# Minibinder edits against an alphaproteobacterial oxidoreductase

The target was a pyridine nucleotide-disulphide oxidoreductase dimerisation domain-containing protein from Alphaproteobacteria.

Target sequence: MRKKKKFNYYNIPTAVFSYPNYAFVGFSEHEAKKKFTQVEVFKSTFTPLKYSMSKIKSKVFIKLIVSGKQQKIRGIHYIGENAAEIIQGFSVAVVNGLTKKQLDRTLGIHPTSAEEIVTLKNKQY

Starting minibinder: GITFKDMEIMVDIFDRNLELVRLIALVNRLGEKAPKEPYRQIEKILKKLSPEEQRVFRKFFPELIREIEALNQ

Computed backbone of the complex, before any changes:
């Protein structure tokens, strides 16, 4: 039976200003596995294209958490430059209940680090 | 430098320790005016991490670690 909610704490986008920055919206993997069925995790780690030909060794890590048959997005976690700005944009999708199929239909802006979020094709078990 | 393994470790630290994430976000938001209690709570959580996890955390949060160490002087 569904309770009335006045505020959904899991939809609050959050940043911590580590070096590199970390930001996320939604559930952690551990939280999602406790709350939902059929949890799947997609991960990607890479060096942004704009740094690939330089001595700057910036890295990005992305984790996408989905649940259920429809693969509803339950969380997005980002480590890397601009994490807070990127998660602020994608938080709209999570808050509004986007599915992975809908996310994957989104064309990425090339070259950006954030486009990787809409191109995560290989599942991490 | 920070390796891809370090990044996975850091995400795992946060994934298992949501209160740590909330405390760090709080002190970041409050800046120089942050009270000392959140820092002591962060320290308590960090002391429960493995030595490898603590080494990785220090790579990501060198200034925070220095602030916590200063509270102990």

All structures and binding effects described here were computed predictions, not measurements.

## Methionine in place of Phe14

Methionine in place of the binder's Phe14 left predicted affinity about level. From helix 1, the phenyl ring had rested against the target's Val16 and Tyr22, whereas methionine reached only Tyr22. A flexible hydrophobic chain was apparently an adequate substitute, but the starting design remained the incumbent.

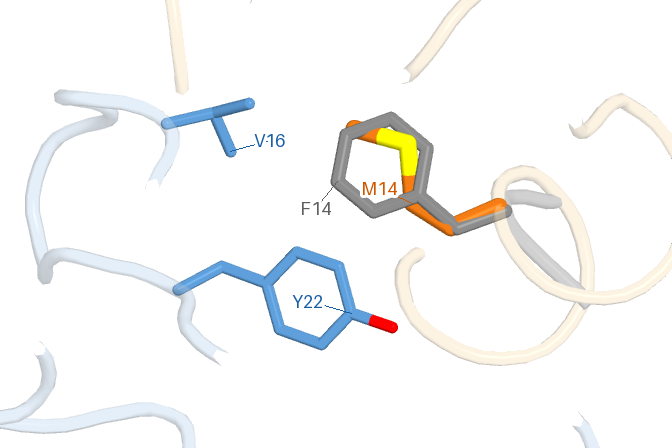
Methionine (orange) in place of the binder's Phe14 (gray), with the target's Val16 and Tyr22 in blue. In every panel, a dashed line is a polar contact in that particular model; only those that persist from model to model count as bonds in the text.

## Asparagine in place of Gln73

With asparagine in place of Gln73, the binder's last residue, the ranking hardly moved. Neither amide made lasting contact with the target, and the edit was dropped.

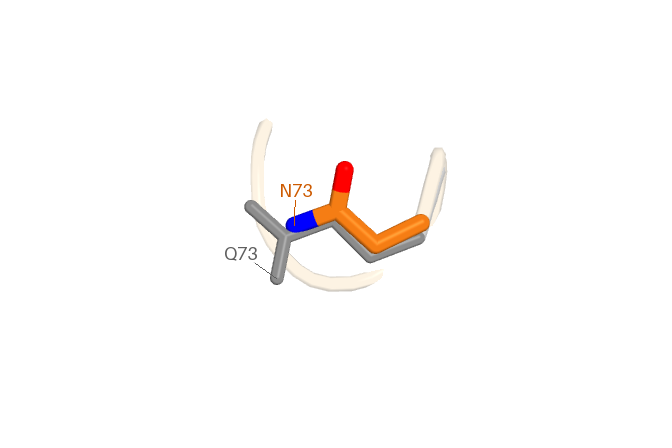
Asparagine in place of Gln73, with no target residue near enough to draw.

## Arginine in place of Asn28

Arginine in place of Asn28, on the binder's helix 2, performed much like the incumbent in silico. Asparagine had only grazed the target's Phe17, and arginine found no steady partner. With little lost or gained, Asn28 stayed.

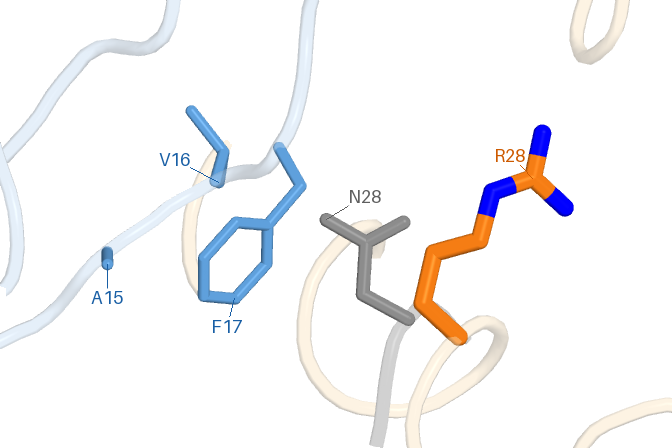
Arginine in place of Asn28, near the target's Ala15, Val16 and Phe17.

## Aspartate in place of Val11

Aspartate in place of the binder's Val11 produced a large increase in predicted affinity. This helix 1 valine had lain against the target's Phe61 and Ile79. Aspartate gave up Ile79, kept Phe61 and formed a salt bridge with the target's Lys63, although it also came near the like-charged Glu29.

Pairing with the lysine probably outweighed both that repulsion and the lost hydrophobic contact. Neighbours may have helped, since the binder's Met7 now also reached the target's Pro20 and Thr45. This variant became the incumbent.

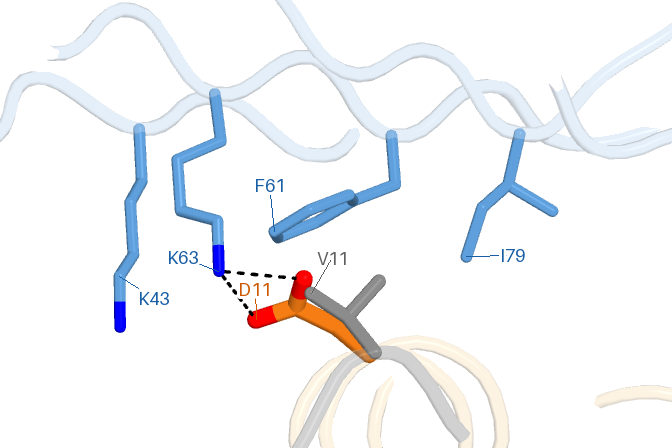
Aspartate in place of Val11, with the target's Lys43, Phe61, Lys63 and Ile79.

## Glutamate in place of Met7

A variant with glutamate in place of the binder's Met7 ranked worse. Methionine had stretched from helix 1 across the target's Pro20, Thr45, Lys59, Val60, Phe61 and Ile79. Glutamate retained only Lys59, Phe61 and Ile79, and made no salt bridge with the lysine. An unpaired charge was probably a poor fit for this largely nonpolar site, and Met7 was kept.

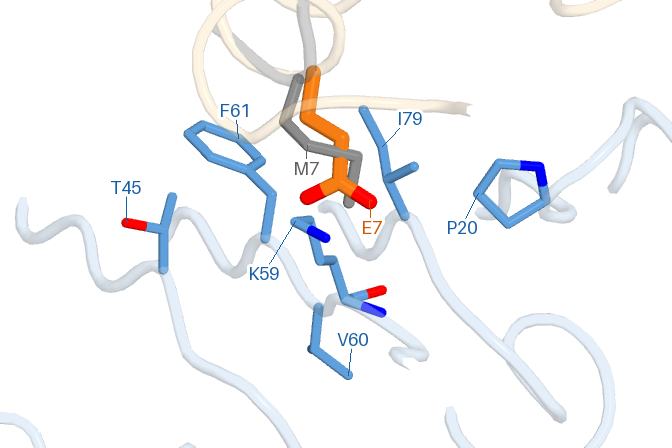
Glutamate in place of Met7, among the target's Pro20, Thr45, Lys59, Val60, Phe61 and Ile79.

## Tyrosine in place of Met10

Tyrosine in place of the binder's Met10 outperformed the incumbent in silico. The helix 1 methionine had merely brushed the target's Ile79. Tyrosine settled against both Ile79 and Ser18 and hydrogen-bonded to the serine, so a ring with a polar tip seemed well matched to this mixed surface. The binder's Asp11 also no longer sat close to the target's Glu29. Tyr10 joined Asp11 in the new incumbent.

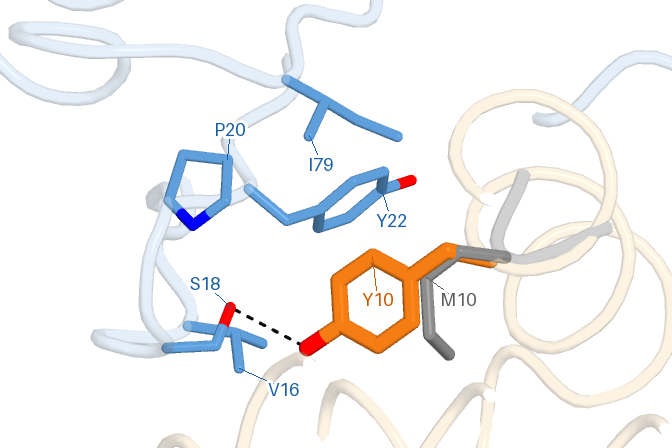
Tyrosine in place of Met10, with the target's Val16, Ser18, Pro20, Tyr22 and Ile79.

## Threonine in place of Ile2, methionine in place of Leu18

Predicted affinity decreased when the binder carried threonine in place of Ile2 and methionine in place of Leu18. Loop residue 2 kept its backbone hydrogen bond to the target's Lys59, and residue 18, on helix 2, still met the target's Phe24, Ser28 and Glu31. Elsewhere, the binder's Glu8 lost touch with the target's Phe61, and the binder's Phe61 with the target's Phe17, while other contacts formed. The contacts offered no clear explanation, and neither edit was retained.

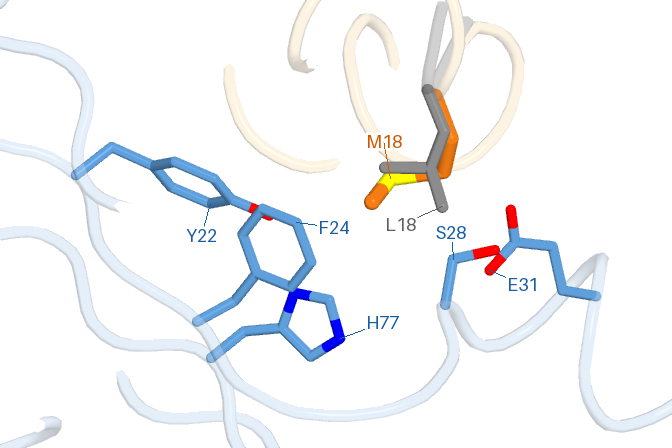
Methionine in place of Leu18, with the target's Tyr22, Phe24, Ser28, Glu31 and His77.

## Histidine in place of Phe61

Histidine in place of the binder's Phe61 ranked far worse. This loop phenylalanine had covered the target's Val16, Phe17 and Ser18, while the smaller, more polar histidine touched only Ser18. Losing that cover over the hydrophobic valine and phenylalanine, with nothing to replace it, may explain the drop. The incumbent stood.

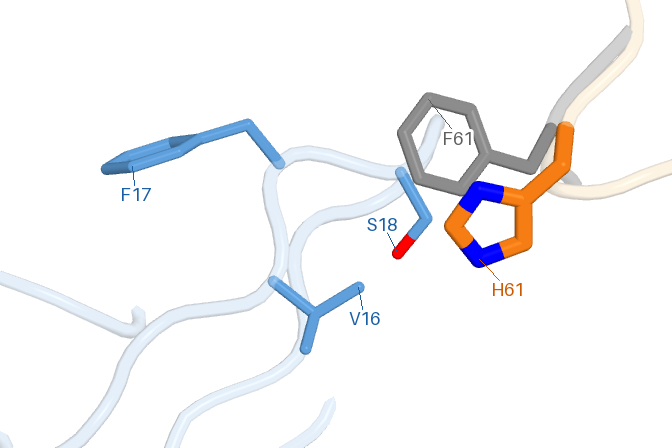
Histidine in place of the binder's Phe61, beside the target's Val16, Phe17 and Ser18.

## Valine in place of Ile2, proline in place of Arg22

Combining valine in place of the binder's Ile2 with proline in place of its Arg22 gave a variant that underperformed in silico. The backbone hydrogen bond to the target's Lys59 survived, and only the arginine's faint contact with the target's Glu31 disappeared. Proline lacks the backbone NH that a helix needs, so it may have strained helix 2, though the valine could also have contributed. Both were discarded.

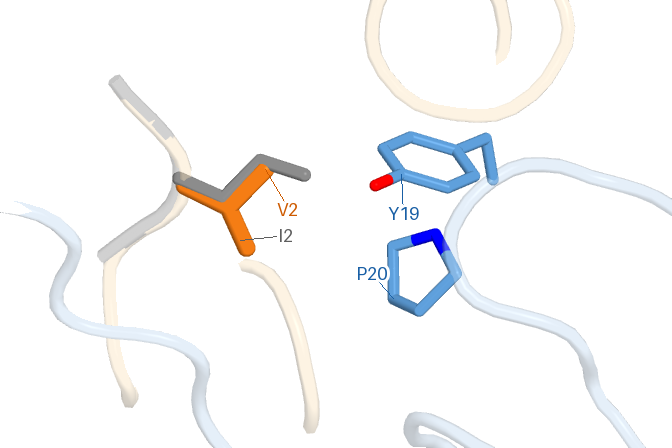
Valine in place of Ile2, near the target's Tyr19 and Pro20.

## Glutamine in place of Asn28, asparagine in place of Phe61

Predicted affinity increased with glutamine in place of the binder's Asn28 and asparagine in place of its Phe61. Asn28 had by now been resting against the target's Phe17. Glutamine, one carbon longer, hydrogen-bonded to the backbone of the target's Ala15 and Phe17 and lay against Val16 and Phe17. The binder's Asn61 only skimmed the target's Val16 and Ser18.

Gln28 plausibly took over the patch that the phenylalanine had covered, which would reconcile this result with the histidine variant. Neither edit was tested alone, however, so the gain belonged to the pair. Both entered the incumbent.

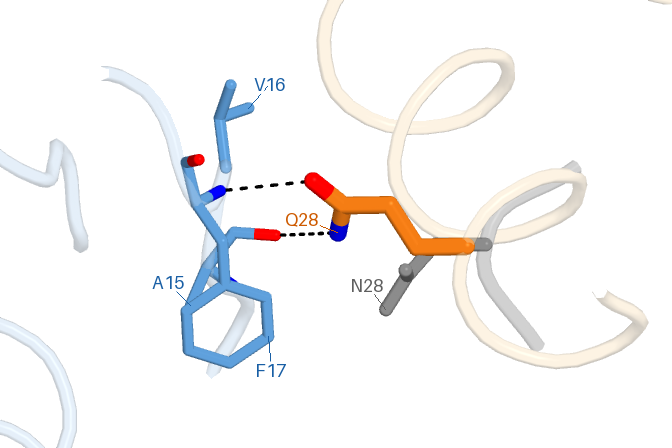
Glutamine in place of Asn28, with the target's Ala15, Val16 and Phe17.

## Tyrosine in place of Met7 and of Phe14

Tyrosine in place of both Met7 and Phe14 on the binder's helix 1 made little difference to the ranking. Tyr7 lost the target's Thr45 and Val60 but kept Pro20, Phe61 and Ile79, and added a hydrogen bond to the backbone of Lys59. Tyr14 met the target's Val16 and Tyr22, as phenylalanine had. Gains and losses may have cancelled, and the incumbent was unchanged.

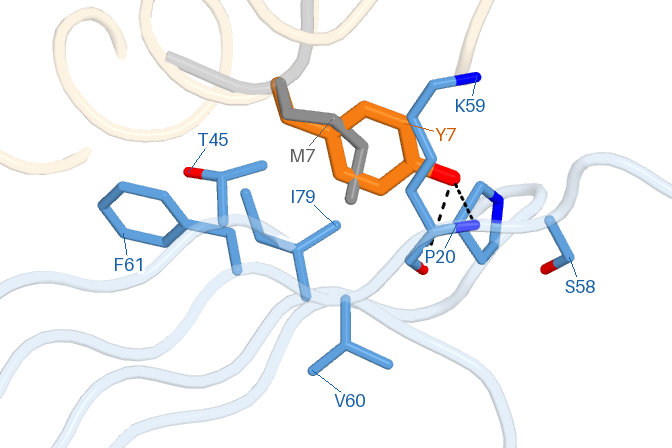
Tyrosine in place of Met7, with target residues including Pro20, Lys59, Phe61 and Ile79.

## Valine in place of Ala25

Valine in place of the binder's Ala25 ranked about the same. Both residues made only glancing contact from helix 2 with the target's Thr14 and Ala15. The extra bulk bought no closer fit, and the edit was left out.

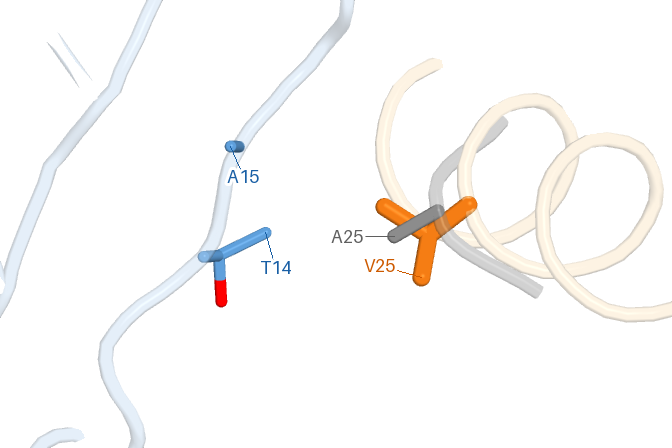
Valine in place of Ala25, near the target's Thr14 and Ala15.

## Serine in place of Phe60

Predicted affinity held steady with serine in place of Phe60, on the binder's helix 4. Contact with the target's Pro20 vanished, but the main-chain hydrogen bond with the target's Tyr19 persisted, and serine added its own bond to that residue's backbone. The ring therefore looked replaceable, although the incumbent kept it.

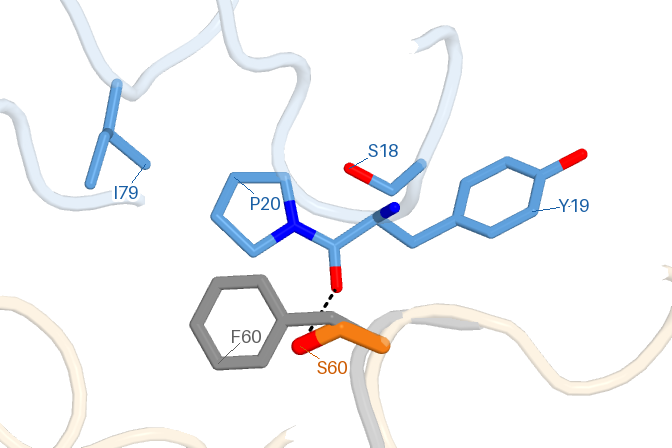
Serine in place of Phe60, with the target's Ser18, Tyr19, Pro20 and Ile79.

## Glutamine in place of Met7, lysine in place of Asp15

The variant with glutamine in place of the binder's Met7 and lysine in place of its Asp15 underperformed by a wide margin in silico. It could not be placed reliably on the target, so its contacts were unknown.

In the incumbent, Asp15 on helix 1 formed a salt bridge with the target's Lys63 and hydrogen bonds to the backbone of Glu29 and His30. Lysine could not accept those bonds and might repel Lys63, while glutamine would make the Met7 site more polar. Either edit could have been responsible, and neither was kept.

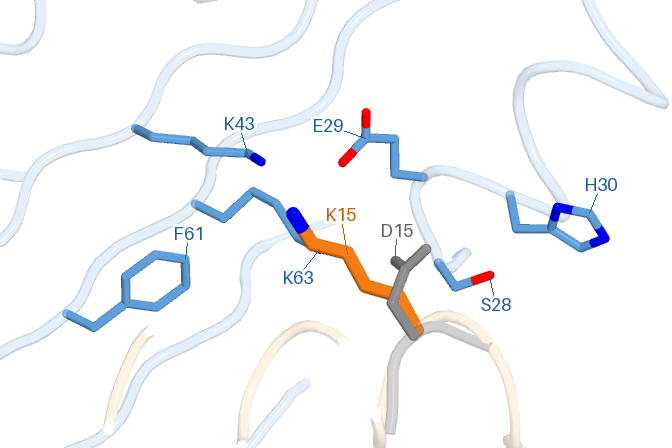
Lysine in place of Asp15, laid onto the incumbent's pose, with target residues including Glu29, His30 and Lys63.

## Asparagine in place of Leu18, tryptophan in place of Val21

Asparagine in place of Leu18 together with tryptophan in place of Val21, both on the binder's helix 2, ranked worse. Asn18 hydrogen-bonded to the target's Glu31 but lost leucine's contacts with Phe24 and Ser28. Trp21 reached only the target residues that valine had, Thr14, Tyr22 and Phe24, and the binder's Asp15 parted from the target's Ser28. Lost hydrophobic contact or crowding by tryptophan could account for the decline. The incumbent stayed.

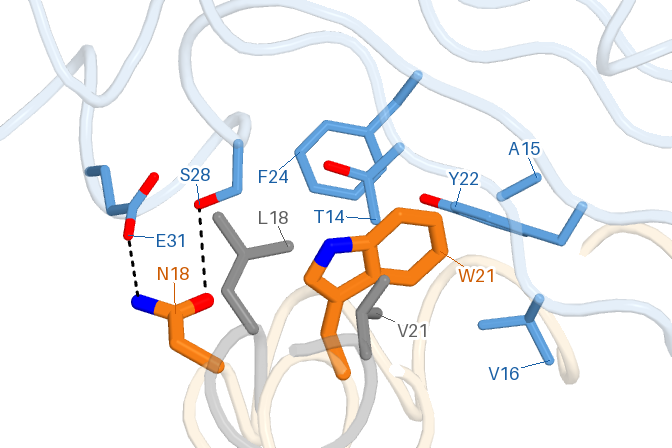
Tryptophan in place of Val21 and asparagine in place of Leu18, with target residues including Thr14, Tyr22, Phe24 and Glu31.

## Methionine in place of Phe14, alongside Tyr10 and Gln28

On this background, methionine in place of the binder's Phe14 again left predicted affinity essentially unchanged. This time it preserved contact with both Val16 and Tyr22 of the target, though the binder's Gln28 lost its hold on the target's Ala15 and Val16. With no net benefit, Phe14 remained.

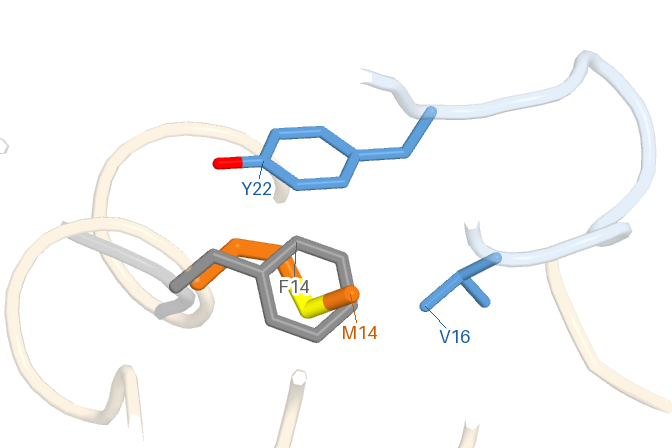
Methionine in place of Phe14, against the target's Val16 and Tyr22.

## The resulting design and the target's preferences

The best design carried Tyr10, Asp11, Gln28 and Asn61. It ranked far better than the start, and its interface was predicted with confidence.

Final minibinder: GITFKDMEIYDDIFDRNLELVRLIALVQRLGEKAPKEPYRQIEKILKKLSPEEQRVFRKFNPELIREIEALNQ

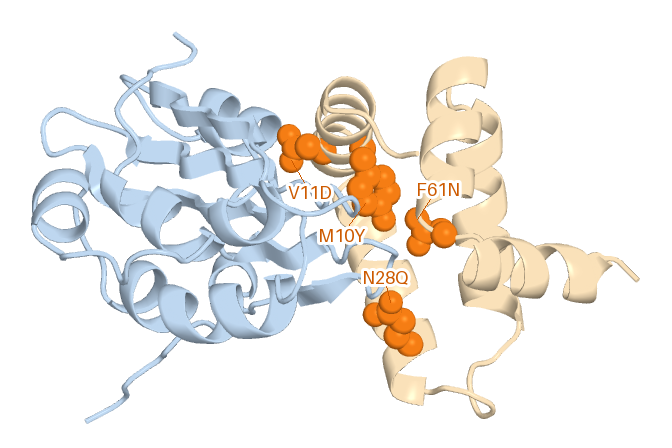
The final complex, with the target in pale blue, the binder in pale orange and the changed side chains as orange spheres.

The predictions favored acidic side chains at binder positions 11 and 15, facing the target's Lys63, with the clearest evidence for Asp11. They also favored tyrosine at 10, spanning the target's Ser18 and Ile79, and a large, mostly nonpolar residue at 7, over the target's Phe61 and Ile79. The target's Val16 and Phe17 appeared to need cover, either from the binder's Phe61 or, better, from Gln28 paired with Asn61.

Hydrophobic residues at binder positions 4, 14, 18, 21 and 24 filled out the modelled interface, with 14 accepting methionine as well as phenylalanine. Positions 2 and 60 supplied backbone hydrogen bonds to the target's Lys59 and Tyr19.

The predictions argued against glutamate at binder position 7 and against histidine at 61 without other cover for its patch. Lysine at 15, proline at 22, asparagine or methionine at 18, tryptophan at 21, glutamine at 7 and smaller residues at 2 were also suspect, but each appeared only in a paired edit.